Biochemist: Which surface of the target does this nanobody cover? The target is a polyketide cyclase from unclassified Bacillota.

Target sequence: MKYICESWIDCDRDTVIKLYTDFSLYSRWQPNFASVERFAGEDFQPGFHGVLNFHGDNKVRMEMFVEENHLPDHISCVYQVADVWNRCIDNFEEVDGRTHWLMDVEFRFKEDMTVHGELFQQATQKGMDMFRDFVMESLESPR

Starting nanobody: DVQLVESGGGLVQPGGSLRLSCAASESISSSFLMAWYRQGPGEQRELVAVIFLVGITFYADSVKGRFTISRDNAKNMVYLLMSNLRPEDTAVYYCNRIPNGPWGQGTQVTVSS

Structure prediction before any mutation:
């Protein structure tokens, strides 16, 4: 399953990327984010292997791997949870002081999920909207 | 395969509330998508609400703002809180693990004066 999602963020690219690549900020925009466990490599650099822990009503352990880092242009990360494999390639372009964020998404499932493709695309867009809103809030009143 | 048992249905007046429960026979901690569906008289089964493992939710337009899906993986439970119920919400409600979870017997919700 593959699709593209986009977002425009009224912020310069360098600031967007700085906020996006900082695990200490994840609890401010990712619902239920609790912690990162680091097993190998440096944060957001190729060879990184860690686990993102989410502690809402459920405890979720999501493995994260960084395949490539060509920031500020793009970064490729792989996530694994249950029998789901997900690669996100984040592309960033600065246009007139704003950031165009394009996410190239691939999911691989043990079972065929293609009839639910719109649902996954909407879920990805909702996650991107949460990050955008976090960026805008951070610019107004970081405290 | 997981077995799913729905409960909490019943007869309710328009504007009323119900909470549906779904008990899973196995851990749902690794179930990426859990959902509620409903099937009205003479209708096809339709998606009502979805909850992703990481807590992201989606709702059919007909129930947005009135229904809330939640999951408690520690208890192997999925819930549907229904408020401001309307006669058109009358259906058998089914819990399911997407994509290939089995169907249970469902729980009947009837909204009638």
């Amino acid at each position: 399953m593959k699709y593209i999602c986009e977002s425009w963020i009224d912020c310069d690219r360098d600031t967007v990327i700085k906020l996006y690549t900082d695990f200490s900020l994840y609890s401010r925009w990712q619902p239920n984010f609790a912690s990162v466990e680091r097993f190998a490599g440096e944060d957001f650099q190729p060879g990184f292997h860690g686990v993102l822990n989410f502690h809402g009503d459920n405890k979720v352990r999501m493995e994260m791997f960084v395949e490539e880092n060509h920031l500020p242009d793009h970064i490729s990360c792989v996530y694994q949870v249950a029998d789901v494999w997900n690669r996100c390639i984040d592309n960033f372009e600065e246009v007139d002081g704003r950031t165009h964020w394009l996410m190239d998404v691939e999911f691989r499932f043990k079972e065929d999920m293609t009839v639910h493709g719109e649902l996954f695309q909407q879920a990805t867009q909702k996650g991107m909207d949460m990050f955008r809103d976090f960026v805008m809030e951070s610019l107004e009143s970081p405290r | 395969d997981v077995q799913l048992v729905e409960s909490g249905g019943g007869l309710v007046q328009p504007g009323g509330s119900l909470r549906l429960s779904c008990a899973a026979s196995e851990s749902i901690s690794s179930s990426f998508l859990m959902a509620w569906y409903r099937q009205g008289p003479g209708e096809q089964r339709e998606l009502v609400a979805v909850i992703f493992l990481v807590g992201i939710t989606f709702y059919a337009d007909s129930v947005k703002g009135r229904f809330t899906i939640s999951r408690d993986n520690a208890k192997n439970m999925v819930y549907l809180l229904m408020s401001n119920l309307r006669p058109e919400d009358t259906a058998v409600y089914y819990c399911n693990r997407i994509p290939n979870g089995p169907w249970g017997q469902g729980t009947q919700v009837t909204v009638s004066s």

Structural biologist: A largely hydrophobic patch of helix and strands, bordered by loops. The structures and outcomes here are computed predictions, not measurements. Numbering is sequential along each chain, with no antibody scheme. Each trial changes the nanobody and is compared with the reference, the best design so far.

Biochemist: Take valine 54 to leucine, in CDR2. The valine only grazes target Pro31, Asn32, Val60 and Met62. Is the variant a stronger or weaker binder?

Structural biologist: Stronger, by prediction, so it becomes the reference. Leu54 rests against target Phe54 and Met62 and makes a backbone hydrogen bond to Asn32. Its extra carbon probably reaches hydrophobic surface that valine cannot cover as well.

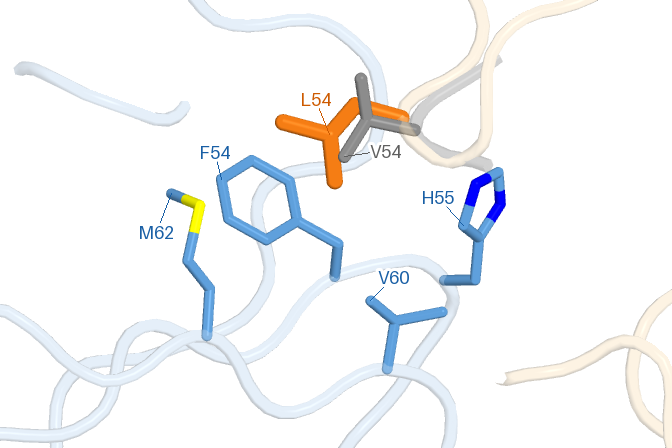
Valine 54 to leucine, with the old side chain gray, the new one orange, and target Phe54, His55, Val60 and Met62 blue. Dashes in these pictures mark polar contacts in a single prediction; the description keeps to bonds found in a majority of the models.

Biochemist: Phenylalanine 32 to tyrosine, in CDR1, comes with isoleucine 98 to asparagine, in CDR3. Phe32 contacts target Val81, Val84 and Phe120; Ile98 contacts Met113 and His116. Is this a stronger binder?

Structural biologist: Yes, it is predicted stronger, and both changes carry forward. Tyr32 adds target Phe107 to the ring's contacts, while Asn98 only brushes Glu111 and Asp112. A polar residue may suit that acidic loop, but neither change can be credited alone.

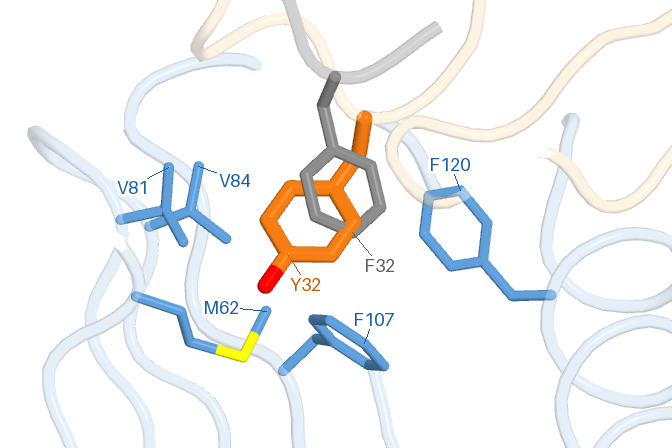
Phenylalanine 32 to tyrosine, with target Val81, Val84, Phe107 and Phe120.

Biochemist: Ser29 in CDR1 skims target Lys59, Val60 and Val81. Should I worry that serine 29 to threonine might wreck binding?

Structural biologist: No, predicted binding is about the same, and the reference stays. Thr29 also hardly meets the target, so its added methyl probably has little to do.

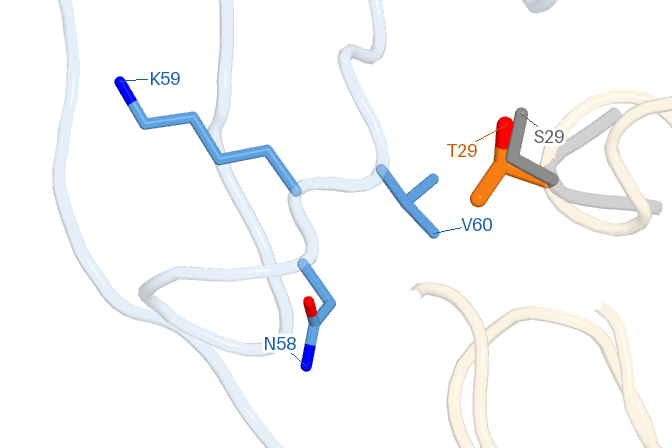
Serine 29 to threonine, with target Asn58, Lys59 and Val60.

Biochemist: Pair serine 29 to threonine with leucine 33 to isoleucine, also in CDR1. Leu33 lies against target His116 and Leu119. Does that make a better or worse binder?

Structural biologist: Neither; it is modelled as comparable and is not kept. Thr29 remains peripheral, and Ile33 swaps target Leu119 for Phe120, plausibly an even hydrophobic trade.

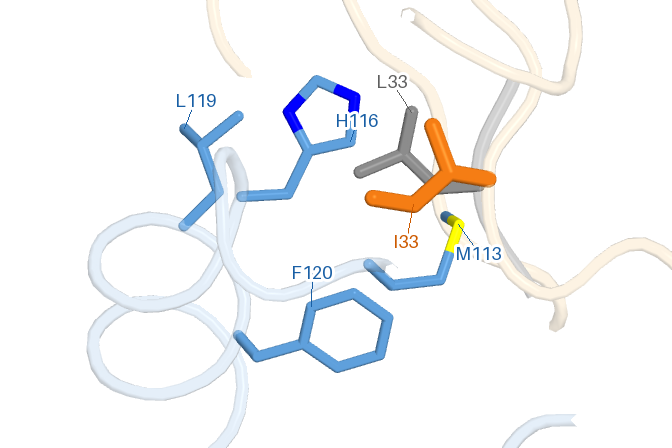
Leucine 33 to isoleucine, with target His116, Leu119 and Phe120.

Biochemist: Consider serine 30 to valine in CDR1 and proline 99 to leucine in CDR3. Ser30 grazes target Val81, Ala82 and Val84; Pro99 sits on Val115 and His116. Stronger or weaker?

Structural biologist: Predicted about on par, so the reference holds. Val30 settles against target Val81 and Ala82, while Leu99 keeps His116 but loses Val115. The gains and losses may cancel.

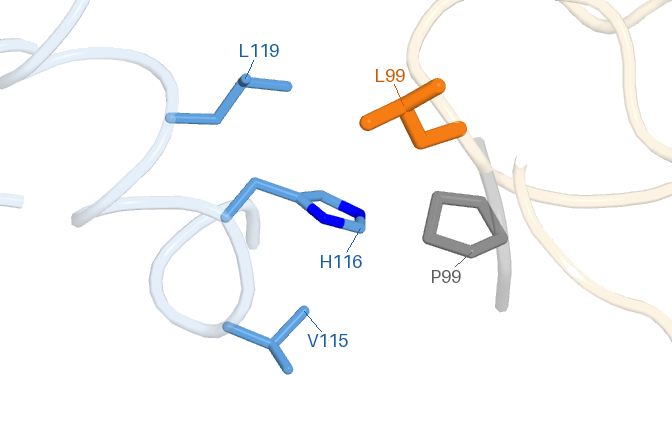
Proline 99 to leucine, with target Val115, His116 and Leu119.

Biochemist: What about glycine 55 to serine and phenylalanine 58 to glutamine, in CDR2? Gly55 brushes target Asn32; Phe58 spans Leu119, Gln122, Ala123 and Lys126 on the helix. Is that stronger?

Structural biologist: No, it is predicted to be far weaker. Gln58 retains only target Leu119, hydrogen bonding to its backbone, and binder Leu54 loses its bond to Asn32. Losing the ring's broad cover of the helix is a likely cost, though replacing flexible glycine may also strain the loop.

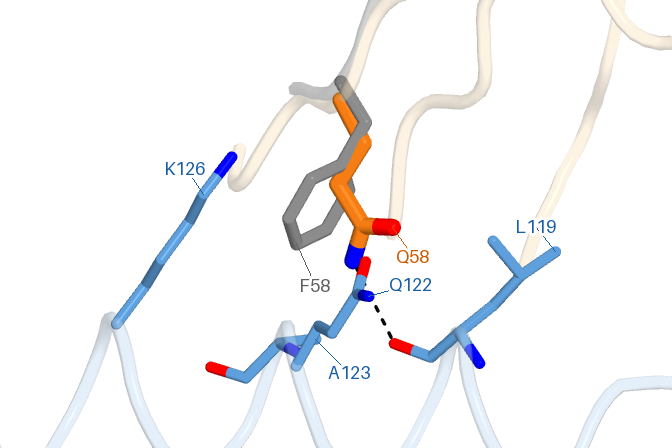
Phenylalanine 58 to glutamine, with target Leu119, Gln122, Ala123 and Lys126.

Biochemist: Now leucine 53 to tryptophan and leucine 54 to glutamate. Leu53 touches target Val60 and Val81, and Leu54 touches Phe54 and Met62. Should I fear for binding?

Structural biologist: Yes, it is predicted to worsen greatly. Trp53 reaches target Phe54, Val60 and Met62, while Glu54 lies against Pro31, keeping the backbone bond to Asn32. A charge probably suits this hydrophobic patch poorly, though tryptophan's bulk could share the blame.

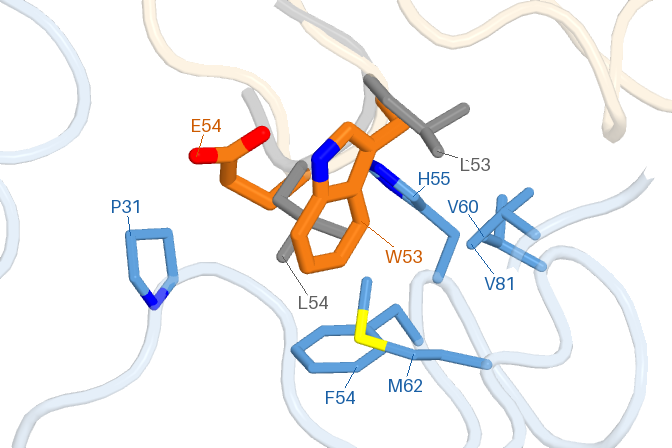
Leucine 53 to tryptophan and leucine 54 to glutamate, with target Pro31, Phe54, Val60 and Met62.

Biochemist: How would you assess leucine 54 to valine with isoleucine 56 to serine? Leu54 has those same partners, and Ile56, also in CDR2, leans on target Ala123 and Lys126. Better or worse?

Structural biologist: A far worse binder in the predictions. Val54 holds only target Phe54, and Ser56 has no lasting contact. Shortening both side chains probably loosens the grip on strands and helix together.

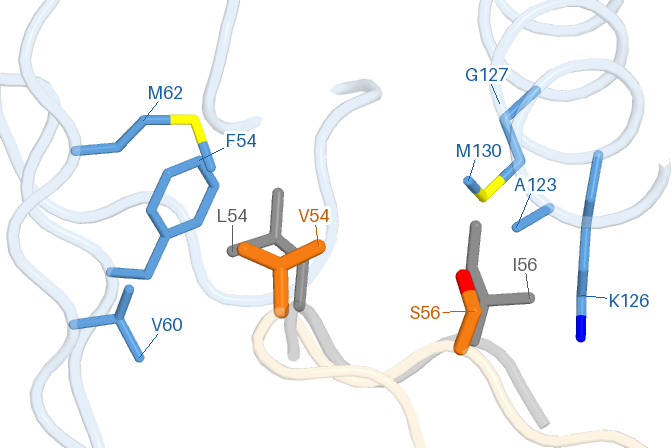
Leucine 54 to valine and isoleucine 56 to serine, with target Phe54, Met62, Ala123 and Lys126.

Biochemist: Is leucine 33 to isoleucine alone, at the contact with target His116 and Leu119, stronger or weaker than the reference?

Structural biologist: Neither; computed binding is similar, and leucine stays. Ile33 again meets target His116 and Phe120, suggesting that either isomer fits.

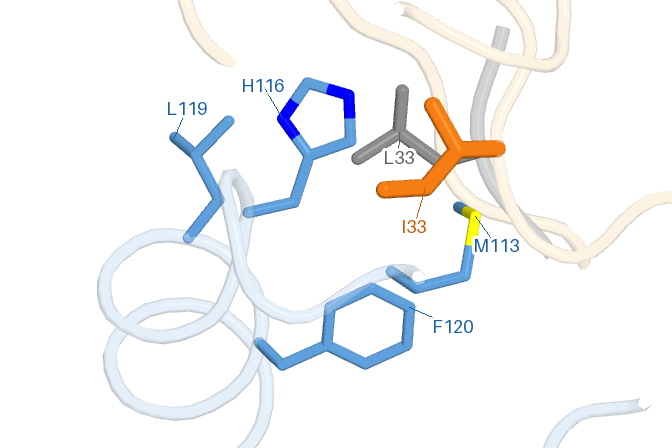
Leucine 33 to isoleucine, with target Met113, His116, Leu119 and Phe120.

Biochemist: Take serine 29 to threonine with serine 31 to tryptophan, in CDR1. Ser29 only skims the target, and Ser31 has no stable partner there. Is this stronger?

Structural biologist: Yes, it is predicted stronger and becomes the reference. Threonine alone made little difference, which points to Trp31 or the pairing. Their own contacts don't explain it: Thr29 still skims and Trp31 has no steady partner. Elsewhere, binder Asn98 gains a hydrogen bond to target Glu111 and contact with Met113.

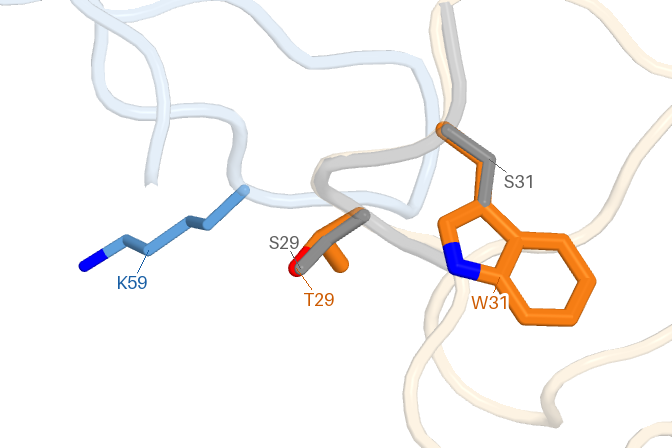
Serine 29 to threonine and serine 31 to tryptophan, with target Lys59.

Biochemist: Should phenylalanine 52 to methionine with isoleucine 56 to methionine worry me? In CDR2, Phe52 covers target Leu119, Phe120 and Ala123, and Ile56 meets Ala123 and Lys126.

Structural biologist: Yes, binding is expected to worsen. Met52 keeps only target Phe120. Met56 preserves its partners, but binder Thr57 loses its backbone hydrogen bond to Lys126. Flexible chains may fit the helix less snugly than a ring and a branched chain.

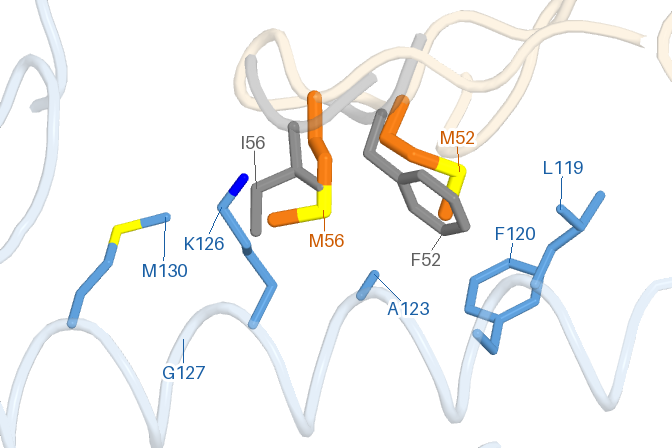
Phenylalanine 52 and isoleucine 56 each to methionine, with target Leu119, Phe120, Ala123 and Lys126.

Biochemist: Phenylalanine 52 to tryptophan, on that same helix patch, comes with arginine 97 to phenylalanine. Arg97 in CDR3 forms a salt bridge with target Glu111. Better or worse?

Structural biologist: Much worse, as modelled. Trp52 keeps the same partners, while Phe97 trades the salt bridge for a backbone hydrogen bond to target His116. The lost charge pair, crowding by the larger ring, or both could be responsible.

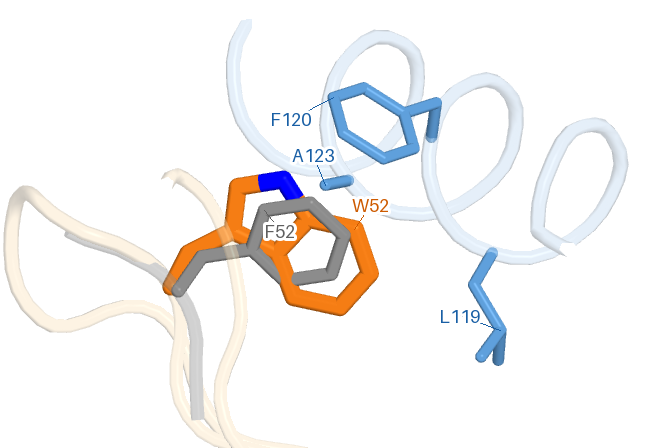
Phenylalanine 52 to tryptophan, with target Leu119, Phe120 and Ala123.

Biochemist: Isoleucine 56 to valine and arginine 97 to threonine alter the residue on target Ala123 and Lys126 and the one paired with Glu111. Is the result stronger?

Structural biologist: No, it is predicted weaker. Val56 keeps both partners. Thr97 makes a backbone bond to target His116 in place of the salt bridge, and binder Asn98 leaves Met113. The missing charge is again a suspect, though it is not tested alone.

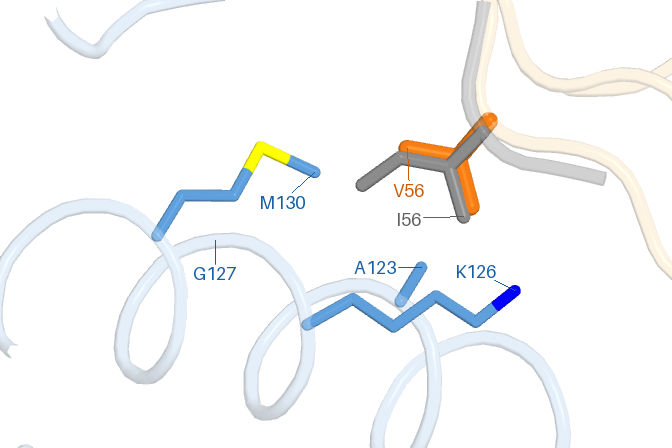
Isoleucine 56 to valine, with target Ala123 and Lys126.

Biochemist: Might tyrosine 32 to leucine with isoleucine 56 to leucine damage binding? Tyr32 sits among target Val81, Val84, Phe107 and Phe120, and Ile56 on Ala123 and Lys126.

Structural biologist: Yes, predicted binding falls. Leu32 exchanges target Val81 for Phe109. Leu56 keeps its partners, but binder Thr57 loses its bond to Lys126, as it does beside Met56. The ring at 32 or branching near the backbone at 56 may matter.

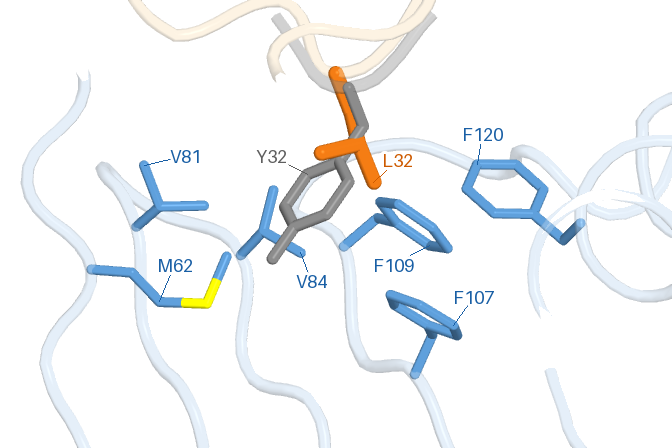
Tyrosine 32 to leucine, with target Val81, Val84, Phe107, Phe109 and Phe120.

Biochemist: At those same contacts, do tyrosine 32 to phenylalanine and isoleucine 56 to glycine make a better or worse binder?

Structural biologist: A far worse one by prediction, and the nanobody shifts on the target. Phe32 keeps the ring's partners and adds a backbone bond to target Asp83, but Gly56 loses touch, and binder Phe52 slips off Ala123. Removing the side chain at 56 plausibly removes an anchor, though the lost hydroxyl may contribute.

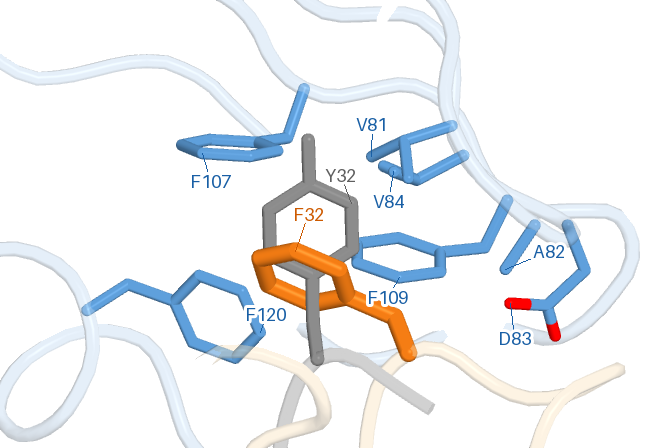
Tyrosine 32 to phenylalanine, with target Val81, Asp83, Val84, Phe107 and Phe120.

Biochemist: And phenylalanine 52 to tyrosine alone, where the ring covers target Leu119, Phe120 and Ala123? Stronger or weaker?

Structural biologist: Far weaker, the prediction says. Tyr52 retains only target Ala123. Its hydroxyl probably finds neither room nor a polar partner on this hydrophobic face.

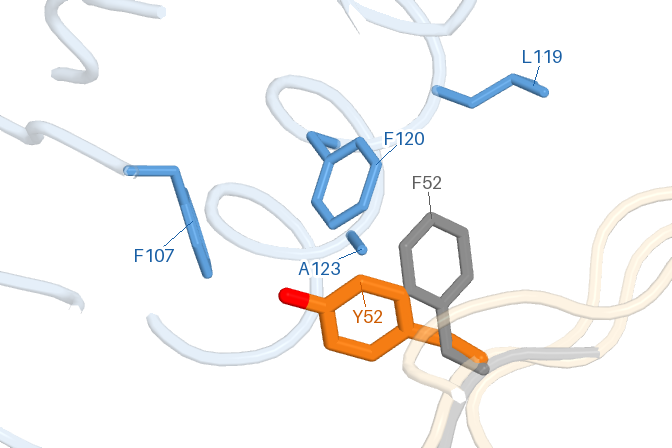
Phenylalanine 52 to tyrosine, with target Phe107, Leu119, Phe120 and Ala123.

Biochemist: Which design is best overall?

Structural biologist: The one combining serine 29 to threonine, serine 31 to tryptophan, phenylalanine 32 to tyrosine, valine 54 to leucine and isoleucine 98 to asparagine. It is predicted to bind far better than the start, with a confidently modelled interface.

Final nanobody: DVQLVESGGGLVQPGGSLRLSCAASESITSWYLMAWYRQGPGEQRELVAVIFLLGITFYADSVKGRFTISRDNAKNMVYLLMSNLRPEDTAVYYCNRNPNGPWGQGTQVTVSS

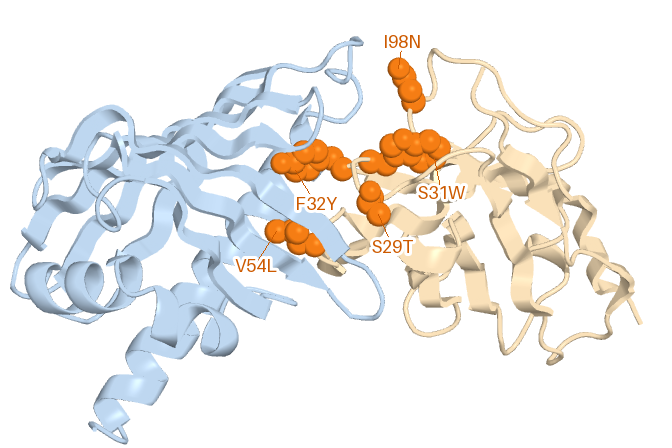
The whole final complex, target pale blue and binder pale orange, with side chains that differ from the start as orange spheres.

Biochemist: So what does this target want from a binder?

Structural biologist: The predictions favor well-fitted hydrophobic side chains: binder Phe52, Ile56 and Phe58 along the target helix, Leu53 and Leu54 on the strands, and Tyr32 between them. At the acidic loop, they favor designs with binder Arg97 and Asn98 engaging target Glu111. Binder Thr29 with Trp31 helps for unclear reasons, while positions 30, 33 and 99 tolerate the changes tried.

The clearest thing to avoid is tyrosine at 52. Paired changes also argue against a larger or more flexible residue there, a charge at 54, a tiny residue at 56, and losing the ring at 58 or the positive charge at 97.